The target is a CYTH domain-containing protein from Lentisphaerota.

Target sequence: MNIEIERKFLVDNWDWWQSGLAWLHLRQGYFERAPGYALRVRIQEQKALLSIKGEAEGLARLEYEYEIPLQEGEELLAGFCKDRIIEKTRYFIPQEDRLWEIDVYYGKNRGLITAEIELPEPDCPFRRPAWLGRELSADFRYSNENLARQAAPSFV

Starting minibinder sequence: GAEGYKLKNPELYDELMKEIFETLKGNQDKMFEKPDEVYYAFLEYENDEDAYLEVLKEIVKEVKQ

In silico complex, binder last:
């Protein structure tokens, strides 16, 4: 069973950024909306991932993810996702035994920065970094499924 | 990190990125457009690092004006 538990936060500053951070450029697209799940293709570096995400239950959701041939991923992105595209750079910031993923969005969501932390359990404590903003975990408008379709309502 | 990109000149890249992004830490007027420019330049020149670095140099000039 592949359960992802994560919390998501707004970031309204660049104080976390430093030269030499690990990063990854992500292009991802969403297929047409279906009841109960989201189907996504993502291009990262030289590989493609096909993912199915279930609806969230609190902070948890089922996620299944499969590497597919890069060319097929590009064809799916171009052929089935239309304008439901997310472009972002993901930065990785280690903190003790946790890993923060800070996403800097481009295009229709330019100016949005989010931070996510995957947790072993929904109420697991973690130290709040000084650059962390308000929590977005329960706000569907900041889900990537929604951000692909329309810009977030506010960045401040 | 592990998913980072292999560059011919990583030291120059890091220097240029630092010059661009450090200016964002106190400059709200440029906070959102320069990262966008850097990203789309990467996509345009992903097979031509020299051209990409030249674009980054131009962005450095802009943020220092």
């Amino acid at each position: 069973m592949n359960i992802e538990i994560e919390r998501k936060f707004l970031v309204d500053n660049w104080d976390w950024w430093q030269s030499g951070l690990a990063w990854l450029h992500l292009r991802q697209g969403y297929f047409e909306r279906a009841p109960g799940y989201a189907l996504r293709v993502r291009i990262q570096e030289q590989k493609a991932l096909l993912s199915i995400k279930g609806e969230a239950e609190g902070l948890a959701r089922l996620e299944y993810e499969y590497e597919i041939p890069l060319q097929e991923g590009e064809e799916l992105l171009a052929g089935f996702c239309k304008d439901r595209i997310i472009e972002k750079t993901r930065y990785f910031i280690p903190q003790e035994d946790r890993l923060w993923e800070i996403d800097v969005y481009y295009g229709k969501n330019r100016g949005l920065i989010t931070a996510e932390i995957e947790l072993p359990e929904p109420d697991c404590p973690f130290r709040r970094p000084a650059w962390l903003g308000r929590e977005l975990s329960a706000d569907f408008r900041y889900s990537n499924e929604n951000l692909a379709r329309q810009a977030a309502p506010s960045f401040v | 990190g592990a998913e980072g990109y292999k560059l011919k000149n990583p030291e120059l890249y890091d220097e240029l990125m630092k010059e661009i992004f450090e200016t964002l830490k106190g400059n709200q007027d440029k906070m959102f457009e320069k990262p966008d420019e850097v990203y789309y330049a990467f996509l345009e020149y992903e097979n031509d690092e020299d051209a990409y670095l030249e674009v980054l140099k131009e962005i450095v000039k802009e943020v220092k004006q």

All structures and binding effects here are computed predictions, untested by experiment.

What is the expected binding outcome of Y5V/Y39D in the starting binder?

Prediction: Greatly diminished binding, so the starting design stays. Tyr5 lies against target Trp23 and Glu45, while Tyr39, in the second helix, meets target His25, Glu87 and Tyr106. The variant has no reliable pose. Both rings are lost, and Asp39 may repel Glu87, to which the tyrosine hydrogen-bonded.

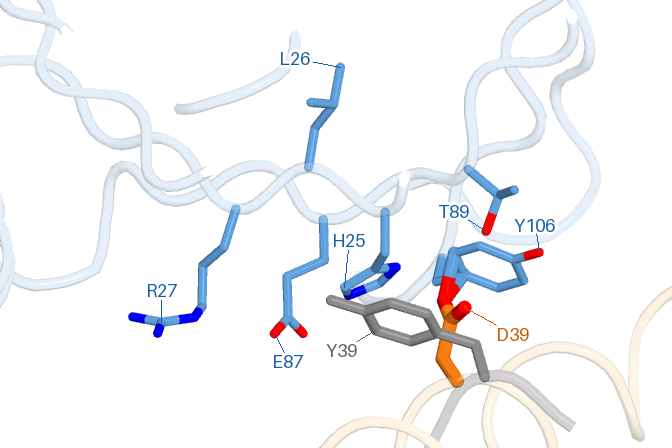
Y39D, with the old side chain gray, the new one orange, and target residues including His25, Glu87 and Tyr106 blue. Only one of the repeated predictions is pictured each time, with dashes for its possible hydrogen bonds; the text goes by what most predictions agree on, which may be fewer bonds.

True or false: with F21H/D36E, the binder holds the target less well than the starting design does.

Prediction: False; it binds better and becomes the best design so far. His21, in the first helix, keeps a ring against target Trp14 and Trp17 and adds a hydrogen bond to Trp17. The longer Glu36, in the second helix, retains aspartate's contacts and forms a salt bridge with target Arg110. The pose also shifts, bringing binder Ala2 to target Phe92 and binder Leu7 to target Trp23. Either replacement could be responsible.

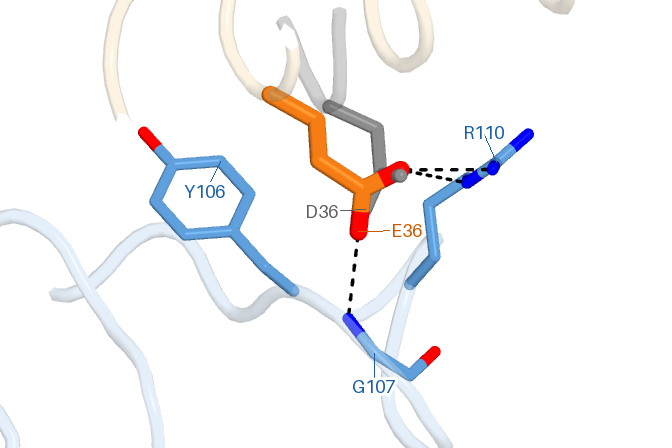
D36E beside target Tyr106, Gly107 and Arg110.

If you tried Y5F/Y13L on this new best design, what would you anticipate for binding?

Prediction: A steep decline. Phe5 keeps target Glu45 but loses tyrosine's packing and backbone hydrogen bond with target Trp23. Leu13 still touches Trp23 but cannot hydrogen-bond through its side chain. Binder Ala2 and Leu7 also lose their contacts, suggesting that the whole N-terminal loop loosens.

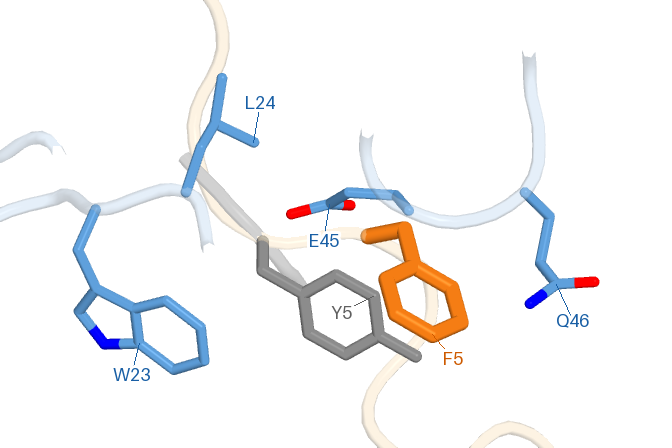
Y5F near target Trp23 and Glu45.

What would you expect if G1L/A2S were applied to the best design so far?

Prediction: Roughly unchanged binding, so neither replacement is kept. Gly1 only grazes the target, and Leu1 finds no lasting partner. Ser2 keeps alanine's contact with target Phe92 but not Leu99, apparently at little cost.

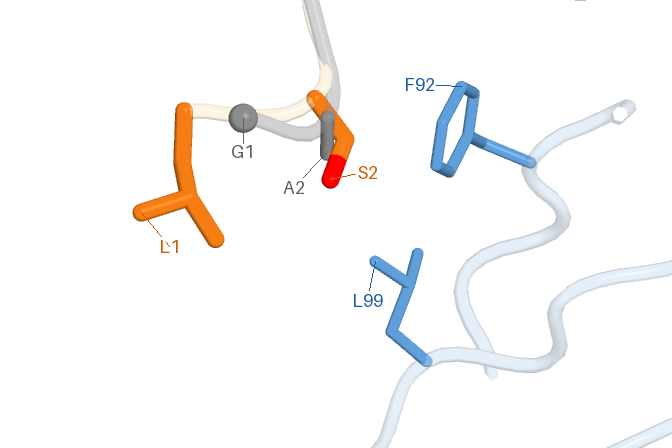
G1L/A2S with target Phe92 and Leu99.

How is binding expected to respond to M31L/N47G?

Prediction: Probably no change, and the pair is set aside. Leu31 offers target Trp14 a hydrophobic surface much as methionine does. Gly47 gives up only a glancing loop contact with target Gln46.

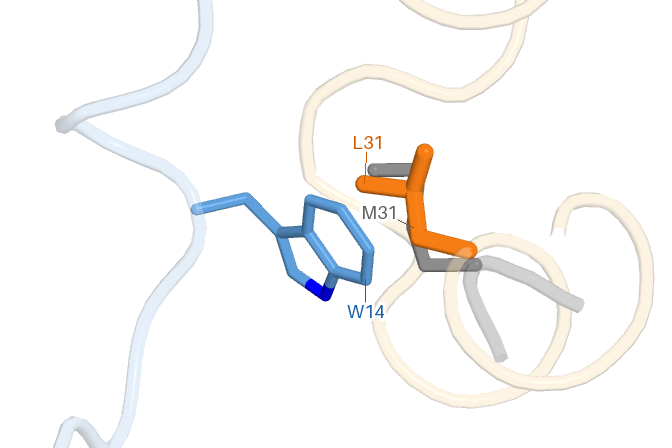
M31L next to target Trp14.

True or false: with E3D/E36A, the binder no longer binds as well as the best design so far.

Prediction: False; it binds about as well, though it is not adopted. Asp3, like glutamate, just brushes target Ala22. Ala36 still touches target Tyr106 but loses the Gly107 backbone hydrogen bond and the Arg110 salt bridge, so these appear dispensable here.

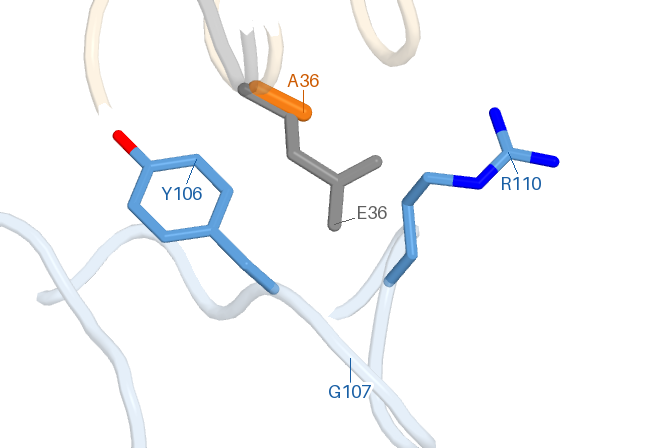
E36A with target Tyr106, Gly107 and Arg110.

If you tried E3R/E36L, what outcome for binding would you anticipate?

Prediction: A large decline, with no dependable pose. Since alanine is tolerated at binder position 36, losing the salt bridge is an unlikely explanation by itself. Leucine's branched bulk may fit poorly near target Arg110, or the charge reversal at binder position 3 may matter.

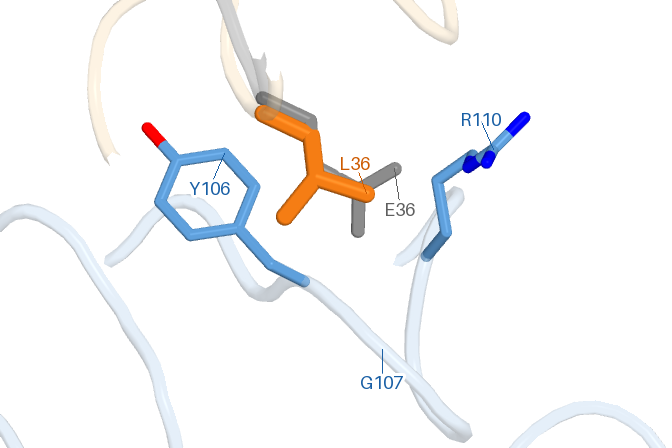
E36L overlaid on the earlier pose, near target Tyr106, Gly107 and Arg110.

What would you expect from A2H/D14S?

Prediction: Much the same binding, so the best design so far stands. His2 rests against target Phe92 and Leu99, as alanine does. Binder residue 14 hydrogen-bonds to target Ser19 through its backbone, which serine can do equally well.

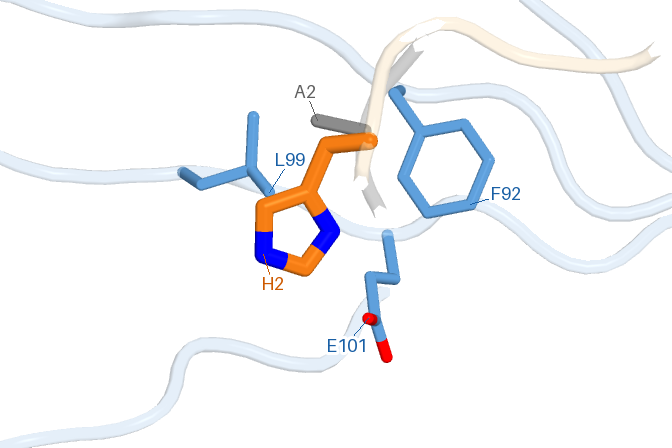
A2H near target Phe92 and Leu99.

What is the expected binding outcome of Y13S/F42I?

Prediction: Sharply diminished binding, and the binder cannot be placed with confidence. Tyr13 and Phe42, one on each helix, both meet target Trp23, and Phe42 also touches target His25. Smaller, nonaromatic side chains probably leave this patch poorly covered.

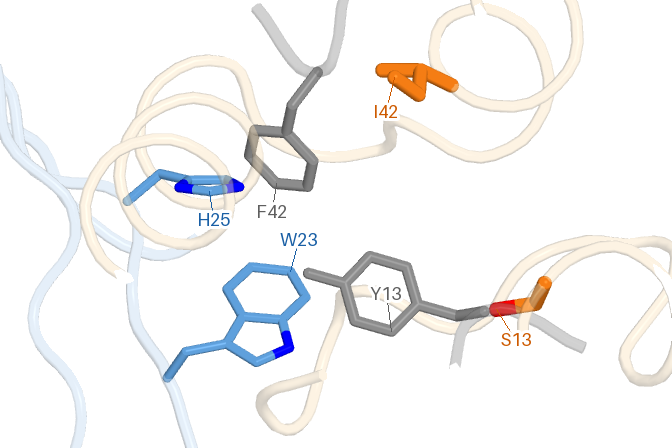
Y13S/F42I overlaid on the earlier pose, with target Trp23 and His25.

True or false: F32W/Y39D weakens binding relative to the best design so far.

Prediction: True, and greatly, leaving no trustworthy pose. Phe32 nestles among target Trp14, Arg110, Gly111 and Ile113, where tryptophan may be too large. However, Y39D again puts an acid near target Glu87 and could account for the loss alone.

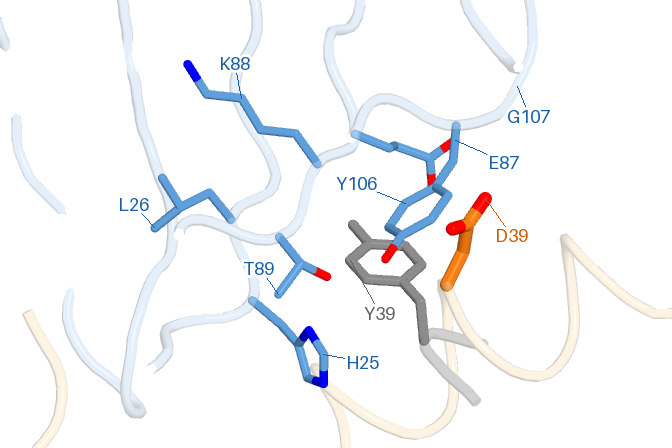
Y39D overlaid on the earlier pose, near target His25, Glu87 and Tyr106.

If you tried A2L/F32P, how would you anticipate binding to change?

Prediction: A severe decline, without a settled pose. Proline removes the ring beside target Trp14 and Ile113 and, lacking a backbone NH, may disturb the binder's second helix. Leu2 could also contribute.

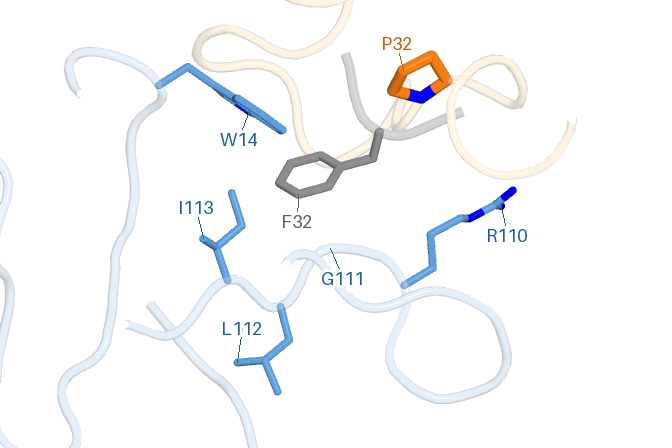
F32P among target Trp14, Arg110, Gly111 and Ile113.

What would you expect if Y39L/E46N were tested against the target?

Prediction: Much weaker binding, with the pose unresolved. Leucine avoids a negative charge but lacks the ring and hydroxyl that Tyr39 presents to the target's His25, Glu87 and Tyr106 patch. Binder Glu46, which hydrogen-bonds to target Gln46, changes too, so the cause is uncertain.

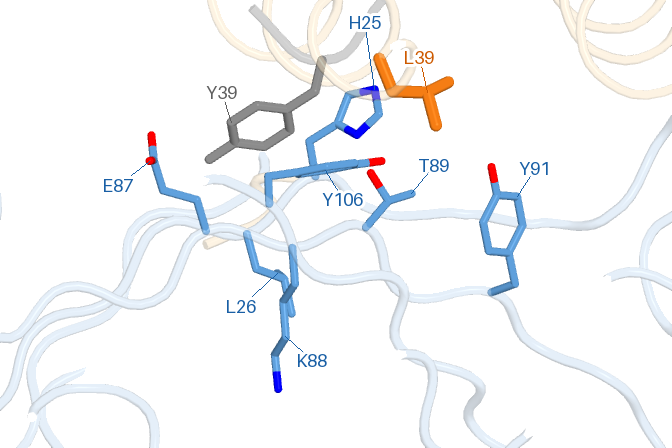
Y39L overlaid on the earlier pose, with target His25, Glu87 and Tyr106.

What binding outcome is expected for A2L/E33S?

Prediction: Greatly diminished binding, and no convincing pose. Binder Glu33 only skims target Arg110, so suspicion falls on Leu2, present in another strongly disfavored design. Yet histidine fits beside target Phe92 and Leu99, so size alone is no explanation.

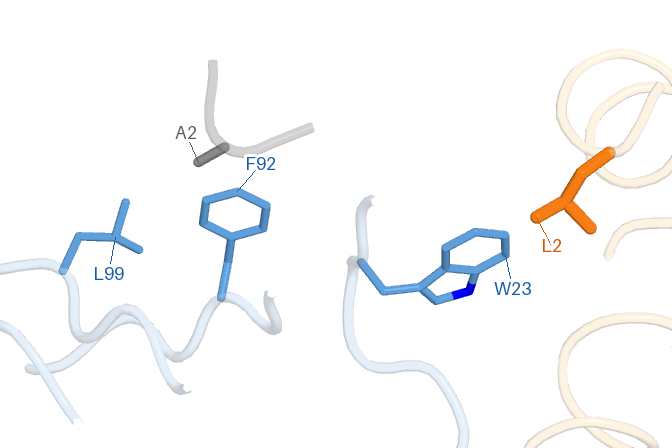
A2L overlaid on the earlier pose, near target Phe92 and Leu99.

True or false: with L7F/D14Y, binding falls below that of the best design so far.

Prediction: True, by a wide margin. Phe7 still meets target Trp23, while Tyr14 keeps the backbone hydrogen bond to target Ser19 and adds contact with Gly20. These contacts do not explain the drop.

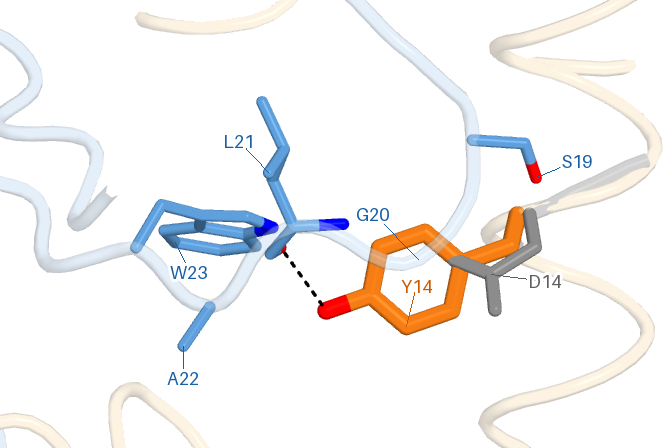
D14Y near target Ser19 and Gly20.

If you tried P35L/N47D, what would you anticipate for binding?

Prediction: An improvement, making this the best design so far. Leu35 lies against target Trp14 as proline does, and Asp47 remains marginal beside target Gln46. Binder Gln28 gains a hydrogen bond to Trp14, and binder Phe32 reaches target Val104. Leucine may steady the second helix and seat it better, although the two replacements are not tested separately.

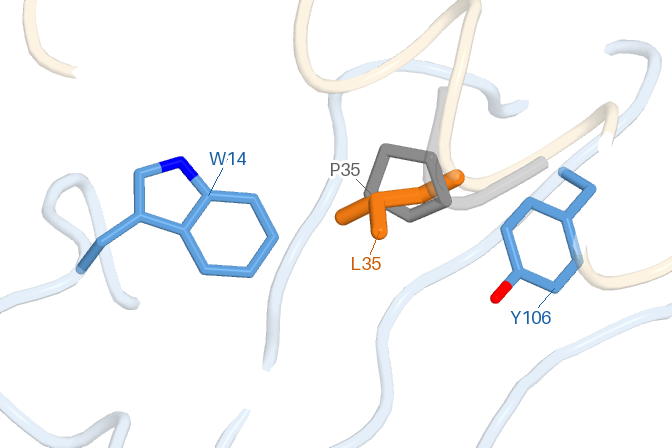
P35L with target Trp14 and Tyr106.

What would you expect if A2M/F42T were added to this updated design?

Prediction: Weaker binding. Met2 leaves target Phe92 and only grazes Ala22. The small Thr42 keeps target His25 but no longer reaches Trp23. Binder Leu7 and the Tyr5 backbone also lose their links to Trp23, suggesting a looser grip on that ring.

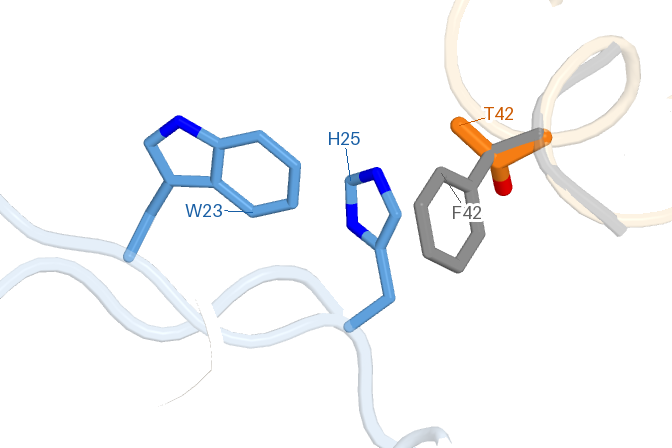
F42T beside target Trp23 and His25.

What is the expected binding outcome of D14V/Q28N?

Prediction: Probably unchanged binding, so neither is carried forward. Val14 trades the backbone hydrogen bond for packing against target Ser19 and Gly20. The shorter amide of Asn28 still hydrogen-bonds to target Trp14. Binder Tyr39 switches its hydrogen bond from target Glu87 to the Leu26 backbone.

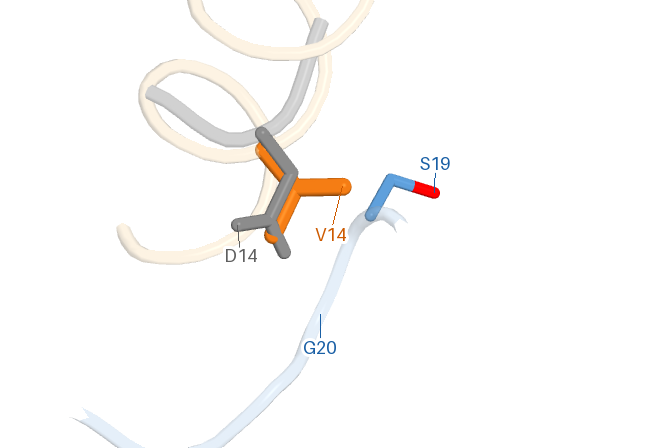
D14V near target Ser19 and Gly20.

True or false: with M31I/Y39D, the binder no longer matches the best design so far in binding.

Prediction: True, it binds less well. Ile31 preserves the contact with target Trp14. Asp39 hydrogen-bonds to target His25 but sits close to the like-charged Glu87, and binder Tyr40 loses its own hydrogen bond to Glu87. Repulsion would fit the decline in every design containing Y39D.

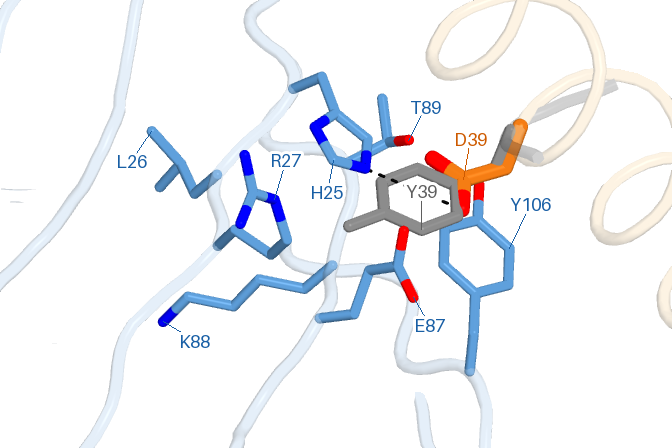
Y39D among target His25, Glu87 and Tyr106.

If you tried E36N/F42V, what binding outcome would you anticipate?

Prediction: A large decline. Asn36 keeps the hydrogen bond to the target's Gly107 backbone but loses the Arg110 salt bridge. Val42 loses target Trp23, and the hydrogen bonds of binder Tyr13 and Tyr39 disappear. Given the tolerance for Ala36, the missing Phe42 ring seems the likelier cause.

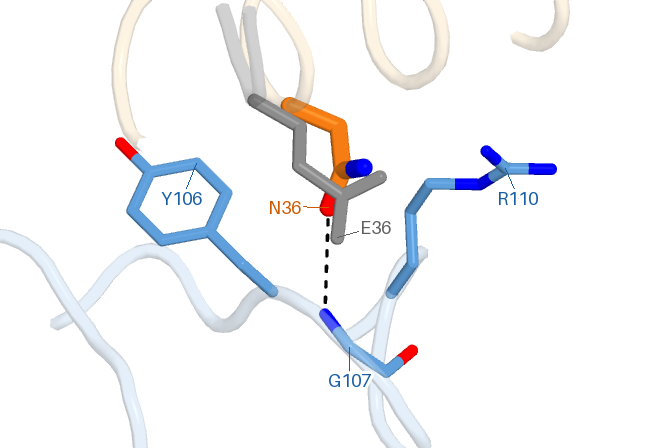
E36N with target Tyr106, Gly107 and Arg110.

The best design overall carries F21H/P35L/D36E/N47D. It has a confidently modeled interface and is predicted to bind far better than the starting design.

Final sequence: GAEGYKLKNPELYDELMKEIHETLKGNQDKMFEKLEEVYYAFLEYEDDEDAYLEVLKEIVKEVKQ

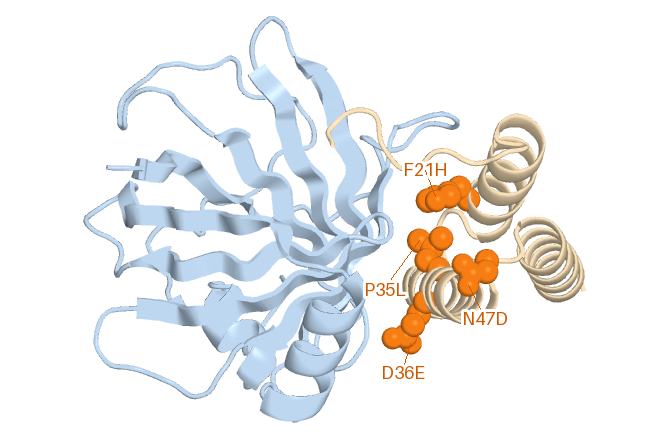
The final complex, with the target pale blue, the binder pale orange, and side chains that differ from the start as orange spheres.

The predictions favor a binder that covers the target's aromatic residues. Around target Trp23, they favor binder Tyr5, Leu7, Tyr13 and Phe42. Around target Trp14 and Trp17, they favor a hydrogen-bonding ring at binder position 21, an amide at 28, methionine or leucine at 31, phenylalanine at 32 and helix-friendly leucine at 35. Binder Tyr39 and Tyr40 offer rings and hydroxyls to the patch around target Glu87. Glutamate at binder position 36 complements target Arg110, though alanine is tolerated.

The predictions disfavor an acid or leucine at binder position 39, smaller nonaromatic residues at 13 and 42, proline at 32 and leucine at 2. Because replacements come in pairs, these preferences are inferences, best supported where they recur, as with keeping the rings of binder Tyr39 and Phe42.